# Side-chain swaps in a minibinder against a PTS IIB component

The target is a IIB component from Mycoplasmatota, or possibly one domain of it, belonging to the bacterial phosphotransferase system (PTS) for sugar uptake. The site spans a β-sheet face, its edge strand and the neighboring helix and loops.

Target sequence: MNKYKAKIVCLTVLTFGLIWIKWRKQKKHTKNTIYQVDKIPFDIKQLKNFLGEKDNILEIETKPSRINIFVQDVKKIKAEQIKNLKGITGVFLKSNSISLILGEFSQAVAKELKND

Starting 89-residue binder: DPRVIALIIFMAKYLLAEGEDEIAEEYTRLVIRLMLEGRSDIEILREIRRFHKRHGQQILVEMAEVMLDILEKGDENAVLYFPDLNNNN

Co-folded model of the target and the binder:
């Protein structure tokens, strides 16, 4: 039901987005490169706090550009605050876990979460 | 699924923030076509994942994979949070 309205809104936004992209293309654009780094761009203690501290963390699964953190009580997770940490591109709060899209920082963050 | 729509729009914003205007245009055209063809959310996400993999956008591949897992497991309570990209690009 709401699915049909959501698709219409998405199509409208994407169509106007295409017009805007065509206008931008009259200017030279800059390319970016992707790399992995060891340094975490935020305070790991803040992330641990927002996850409900170490006692709440059951398991950490590491993927190339994300980590999956399984927790005892998902209600202790402060996802809005996590979203605001530098280097986090997305937060997917699931029923018993949280997925953080970290790109180049994924392995470093997972390592630091396991250290304590 | 409004969560899928939010993710699709964020992926376009992400590409533009990275300066990948040509990829963003191709991505947007692909998504529009798939929606007009009446493809399911899962089918659309699978094509989007394939698209981002072809273009070396691993972050967006990972996002699509998480959303596919959410949909395939039927997690109706999952919530998505995306940062504001307007600061740095």
């Amino acid at each position: 039901m709401n699915k049909y309205k959501a698709k219409i809104v998405c199509l409208t936004v994407l169509t106007f987005g295409l017009i805007w992209i065509k206008w931008r293309k009259q200017k030279k654009h800059t390319k970016n490169t992707i790399y992995q780094v060891d340094k975490i761009p935020f305070d790991i203690k803040q992330l641990k706090n927002f996850l409900g501290e170490k006692d709440n963390i059951l398991e950490i699964e590491t993927k190339p550009s994300r980590i999956n953190i399984f927790v005892q009580d998902v209600k202790k997770i402060k996802a809005e605050q996590i979203k605001n940490l530098k280097g986090i591109t997305g937060v997917f709060l699931k029923s018993n876990s949280i997925s953080l899209i970290l790109g180049e920082f994924s392995q470093a963050v997972a390592k630091e979460l396991k250290n304590d | 699924d409004p969560r899928v729509i939010a993710l699709i729009i964020f992926m376009a914003k992400y590409l533009l923030a990275e300066g990948e205007d040509e990829i963003a245009e191709e991505y947007t055209r692909l998504v529009i076509r798939l929606m007009l063809e009446g493809r399911s959310d899962i089918e659309i996400l699978r094509e989007i994942r394939r698209f981002h993999k072809r273009h070396g956008q691993q972050i967006l591949v990972e996002m699509a994979e998480v959303m596919l897992d959410i949909l395939e497991k039927g997690d109706e309570n999952a919530v998505l949070y995306f940062p504001d990209l307007n600061n740095n690009n």

Initially, the binder's fourth helix lies across the sheet, its short strand pairs with the target's V91 and L93, and its first two helices meet the target's N-terminal stretch. Every structure and binding outcome here is computed rather than measured. Each candidate is compared with the parent sequence, meaning the best design so far.

## 1. What does L16→Q do in the first helix?

The candidate ranks higher and becomes the parent sequence. Leucine rests against the target's W20 and I21, while glutamine keeps only I21. The binder's D21 and M35 gain contacts with the target's I21 and K7, respectively. A polar side chain may suit a partly exposed position, though the contacts give no clear reason.

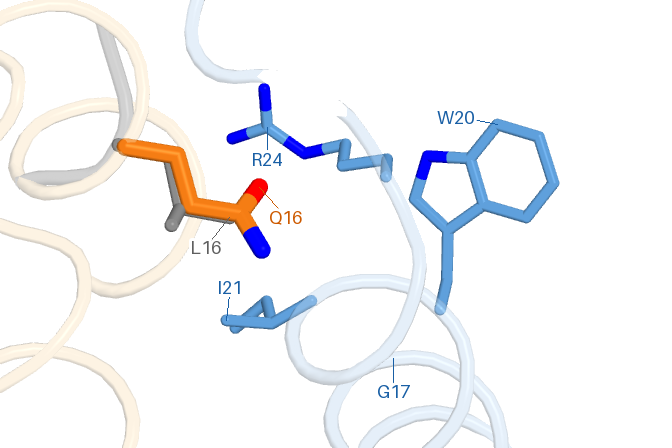
L16→Q, with the old side chain in gray, the new one in orange and the target's G17, W20, I21 and R24 in blue. Here and below, any dashes link polar atoms that lie close in one sampled model; some don't hold up in repeat predictions, and the text doesn't count them.

## 2. How do I5→N, V79→D and Y81→L fare together?

Predicted affinity is lower. In the binder's strand, positions 79 and 81 keep their backbone hydrogen bonds, but leucine loses tyrosine's contact with the target's L93. In the first helix, asparagine loses the target's A6. Reduced nonpolar packing may matter, but no single swap can be blamed.

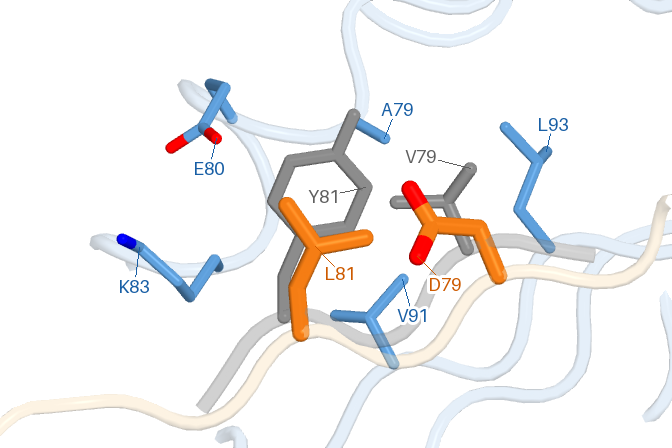
Y81→L and V79→D beside the target's A79, E80, K83, V91 and L93.

## 3. Does E62→D matter in the fourth helix?

The ranking is essentially unchanged, so the swap is not kept. Like glutamate, aspartate forms a salt bridge with the target's R66 and a hydrogen bond to its S65 backbone. The binder's Q58 also picks up the target's P64. Either length of acid appears to serve.

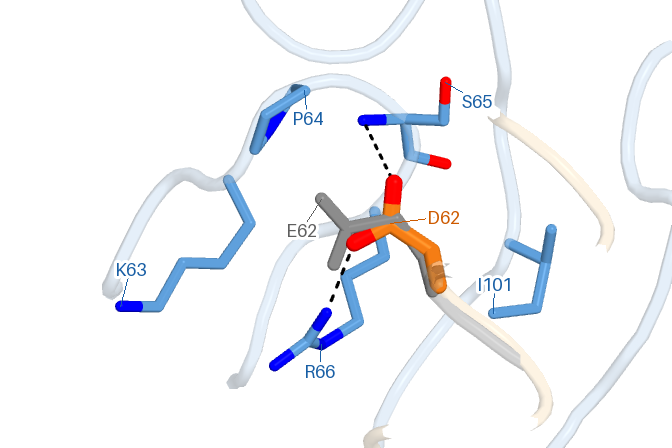
E62→D near the target's P64, S65 and R66.

## 4. What follows from R39→K in a loop?

This candidate ranks about level with the parent sequence, which stays. Arginine has no consistent partner, whereas lysine makes a backbone hydrogen bond with the target's K7. The binder's M35 loses that same K7, and its Q16 gains the target's W20. These small exchanges bring no clear predicted benefit.

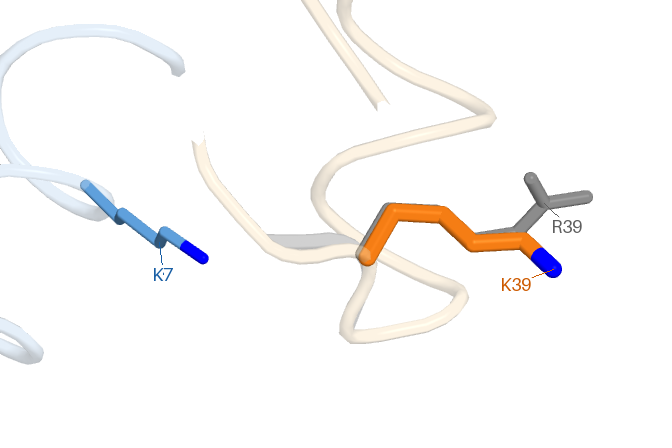
R39→K beside the target's K7.

## 5. What happens with P83→R, just past the strand?

Predicted affinity hardly moves, and proline stays. Arginine still lies against the target's T89 and adds a backbone hydrogen bond to it, plausibly using the amide hydrogen that proline lacks. Losses elsewhere may offset this, including the contact between the binder's M63 and the target's T89.

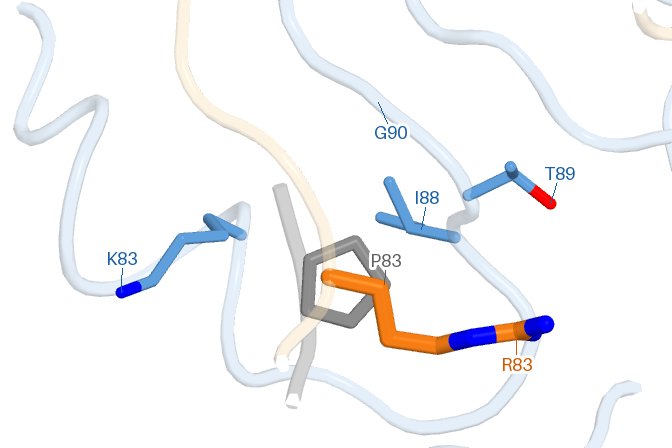
P83→R with the target's K83, I88, T89 and G90.

## 6. How does the strand respond to L80→Y?

The swap is predicted to weaken binding greatly. Both side chains touch the target's F92, and the binder's neighboring Y81 loses the target's L93. That contact also disappears in candidate 5 without penalty, so it explains little. Perhaps a bulky, hydroxyl-bearing ring fits poorly in leucine's space.

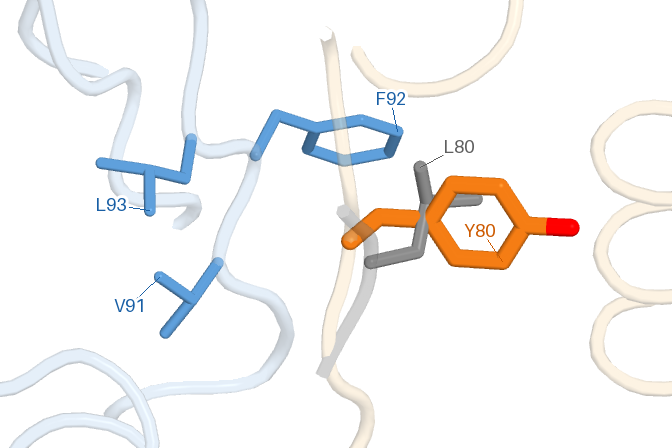
L80→Y against the target's V91, F92 and L93.

## 7. What is the effect of Y81→Q?

The candidate ranks lower. Tyrosine spreads across the target's A79, E80, K83, V91 and L93, where helix meets strand. Glutamine keeps the backbone pairing and adds a hydrogen bond to the target's K83, but no longer packs against its V91 or L93. The polar bond seems a poor substitute for the ring's broad surface.

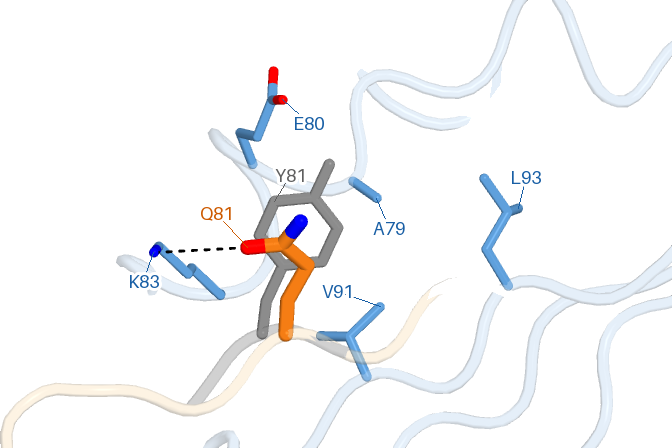
Y81→Q among the target's A79, E80, K83, V91 and L93.

## 8. What does V66→A change in the fourth helix?

Predicted binding weakens. Valine sits against the target's R66, F92 and S99, and alanine no longer reaches S99. Removing two methyl groups probably leaves this part of the sheet loosely covered.

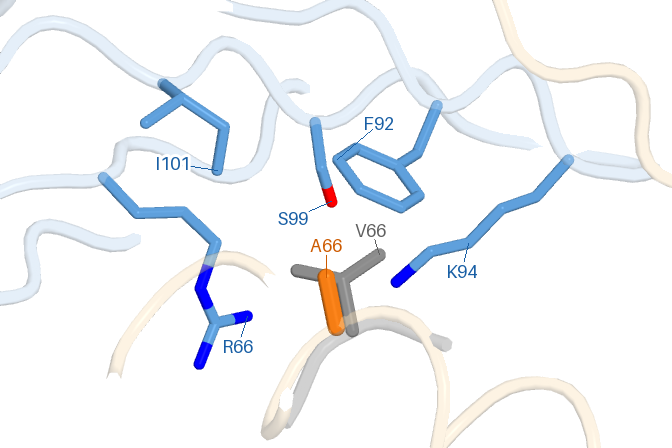
V66→A facing the target's R66, F92 and S99.

## 9. How does Y81→D compare?

It ranks far lower. Aspartate forms a salt bridge with the target's K83 and preserves the backbone pairing, but gives up packing against the target's A79, E80, V91 and L93. Together with the glutamine result, this suggests that covering the patch matters more than pairing with its lysine.

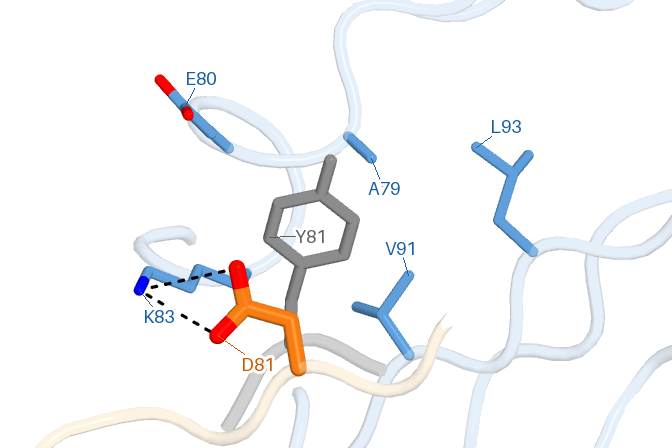
Y81→D among the target's A79, E80, K83, V91 and L93.

## 10. What comes of A78→D, just before the strand?

Predicted affinity is much lower. Aspartate touches the target's K94 as alanine does, without forming a salt bridge, and the binder's D75 loses its hydrogen bond to the target's S95 backbone. A second acid so near D75 may disturb the binder's loop.

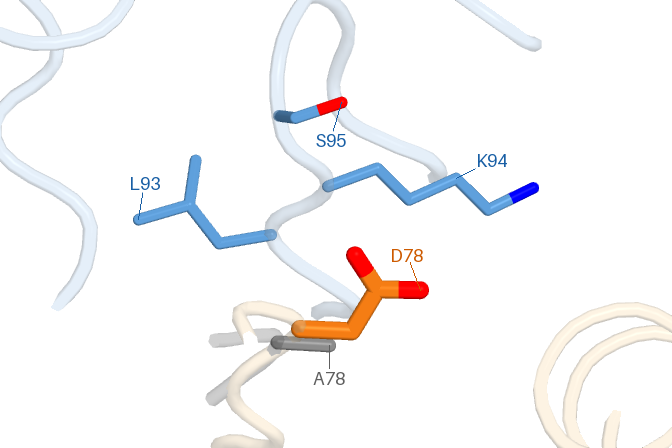
A78→D beside the target's L93, K94 and S95.

## 11. What do E65→R, V66→L and D75→N do together?

The candidate ranks far lower. In the parent sequence, E65 pairs with the target's R66, V66 covers the sheet, and D75 hydrogen-bonds to the target's S95. The variant cannot be placed reliably, so its contacts are unknown. Repulsion between arginines is plausible, but the swaps cannot be separated.

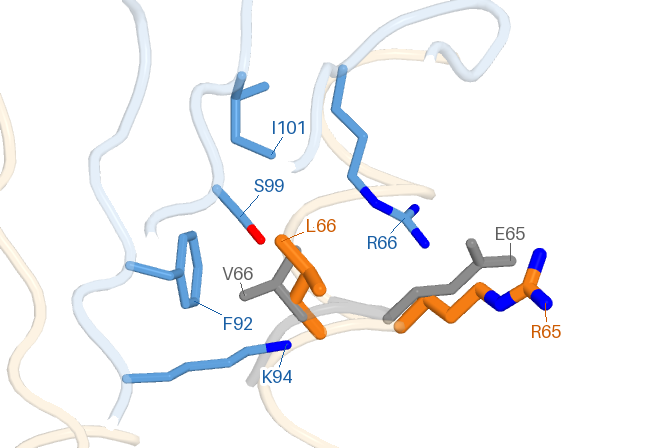
V66→L and E65→R with the target's R66, F92, K94 and S99.

## 12. Where do I9→A, D21→E and D69→E leave the design?

It ranks about the same, and none of the swaps is kept. The binder's longer E69 reaches the target's K94 to form a salt bridge. In the first two helices, position 9 loses the target's V13, and position 21 loses the target's I21 and its salt bridge to the target's R24. These changes may cancel, or each may matter little.

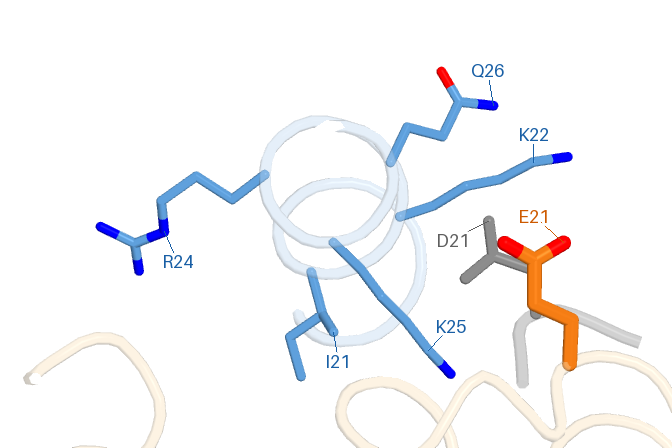
D21→E near the target's I21, K22, R24 and K25.

## 13. How does the combination of D41→N, E62→M and Y81→W perform?

Binding is predicted to be much weaker. Position 41, in the third helix, has no stable target contact either way, and tryptophan keeps tyrosine's partners. Methionine loses the salt bridge to the target's R66 and the hydrogen bond to its S65. That makes the missing acid a likely cause, although tryptophan's bulk could contribute.

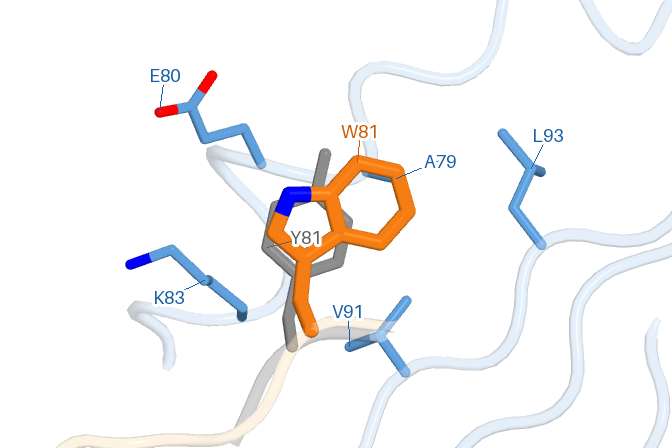
Y81→W among the target's A79, E80, K83, V91 and L93.

## 14. What does E62→R do alone?

The swap ranks far lower. It replaces the acid that engages the target's S65 and R66 with a long, positive side chain. No dependable binding arrangement emerges, so repulsion from the target's R66 is an inference, but it fits the tolerance for aspartate here.

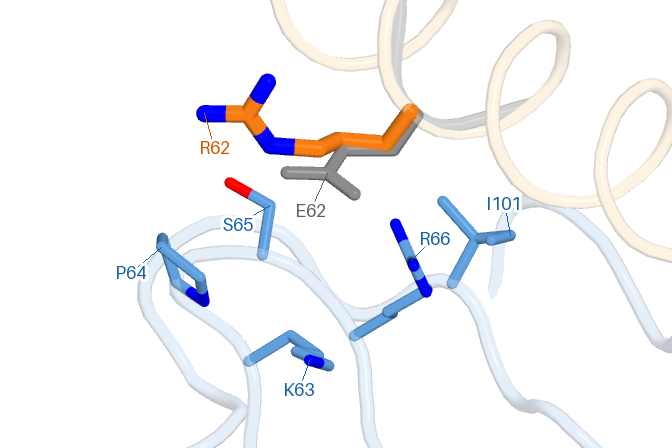
E62→R with the target's K63, S65 and R66.

## 15. What results from A12→R, E62→D and P83→A?

Predicted affinity is higher, and all three swaps enter the parent sequence. The binder's D62 retains the bonds to the target's S65 and R66, while its A83 adds a backbone hydrogen bond with the target's T89. Position 12 goes from grazing the target's L14 to having no consistent contact.

The binder also shifts: its first helix loses the target's C10, V13 and I21, and its Q58 gains the target's P64. E62→D alone is neutral, as is P83→R with the same new backbone bond, so the gain cannot be assigned to one swap.

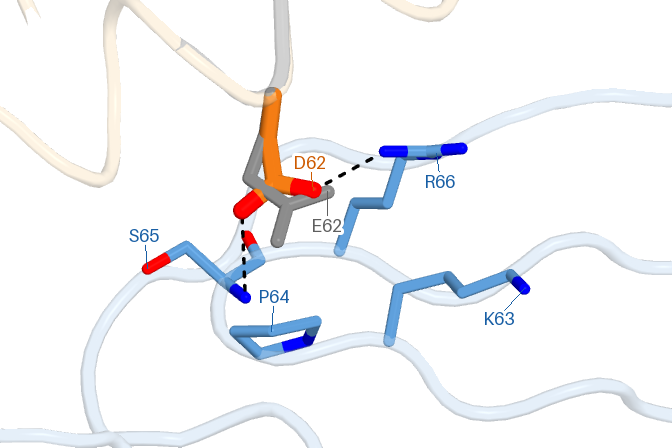
E62→D near the target's K63, P64, S65 and R66, with the old binder overlaid on the new pose.

## 16. How does F82→I play out in the strand?

The candidate ranks lower. Both side chains only brush the target's K83, T89 and G90, and the binder's Y81 even regains the target's L93. The contacts do not explain the drop, though phenylalanine may help support the binder's own fold.

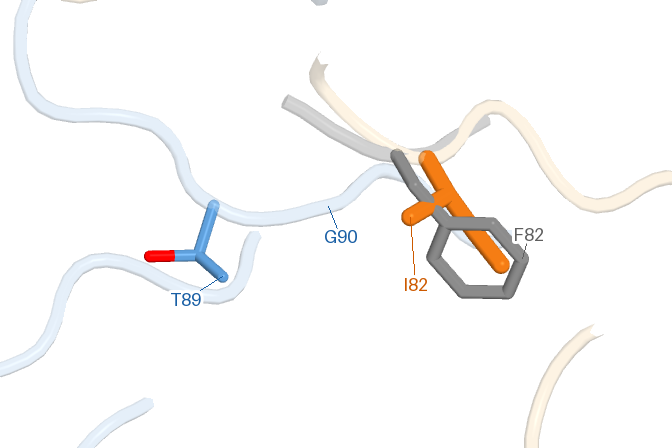
F82→I beside the target's T89 and G90, with the old binder overlaid on the new pose.

## 17. What do I59→L, V66→Y and M67→Y do to the fourth helix?

Together they are predicted to weaken binding sharply. In the parent sequence, I59 meets the target's T89 and G103, while V66 and M67 both touch the target's F92. The variant's placement is too uncertain to read contacts from. Two tyrosines may crowd the sheet face, but neither is tested alone.

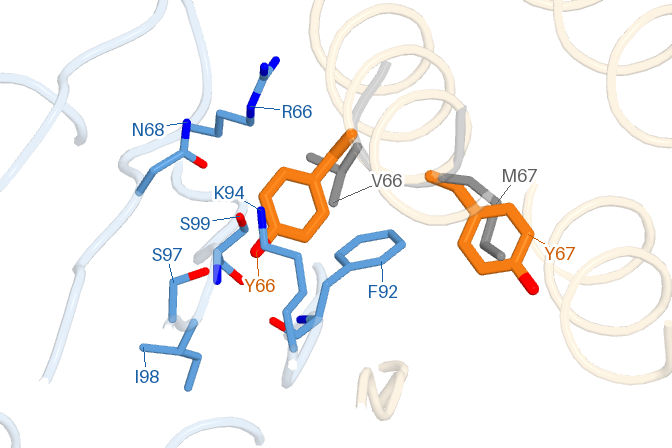
V66→Y and M67→Y, overlaid on the earlier pose, near the target's R66, F92, K94 and S99.

## What does this target want from a binder?

The best design is candidate 15, which carries A12→R, L16→Q, E62→D and P83→A. It ranks far higher than the start, and its interface is confidently predicted.

Final sequence: DPRVIALIIFMRKYLQAEGEDEIAEEYTRLVIRLMLEGRSDIEILREIRRFHKRHGQQILVDMAEVMLDILEKGDENAVLYFADLNNNN

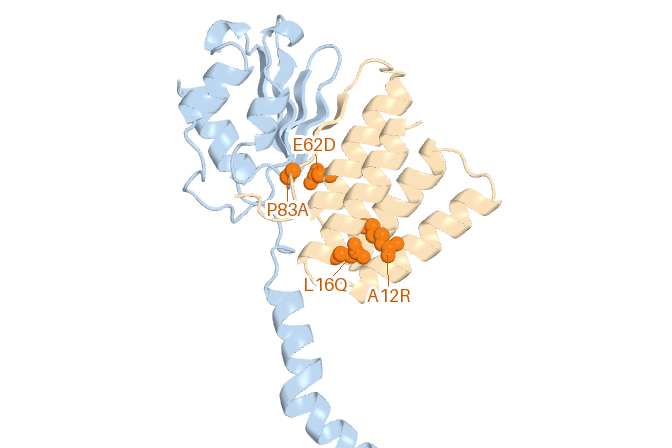
The final complex, with the target in pale blue, the binder in pale orange and the side chains that differ from the start as orange spheres.

The predictions favor an interface carried mainly by the binder's fourth helix and strand, without steady contact to the target's N-terminal stretch. The binder's nonpolar M63, V66, M67, I70 and L80 surround the target's F92. Size appears to matter here, since both alanine at 66 and tyrosine at 80 lower predicted affinity.

Around that core, the predictions favor an acid of either length at binder position 62, facing the target's S65 and R66. The best design also keeps E65, D69 and D75, which engage the target's R66, K94 and S95, respectively. Along the sheet edge, binder positions 79, 81 and 83 make backbone bonds with the target's L93, V91 and T89. Favored side chains in that stretch are a small alanine at 78, a broad tyrosine at 81 and phenylalanine at 82.

The predictions argue against positive charge at binder position 62, an acid at 78 and smaller polar residues at 81, even when those add a hydrogen bond or salt bridge.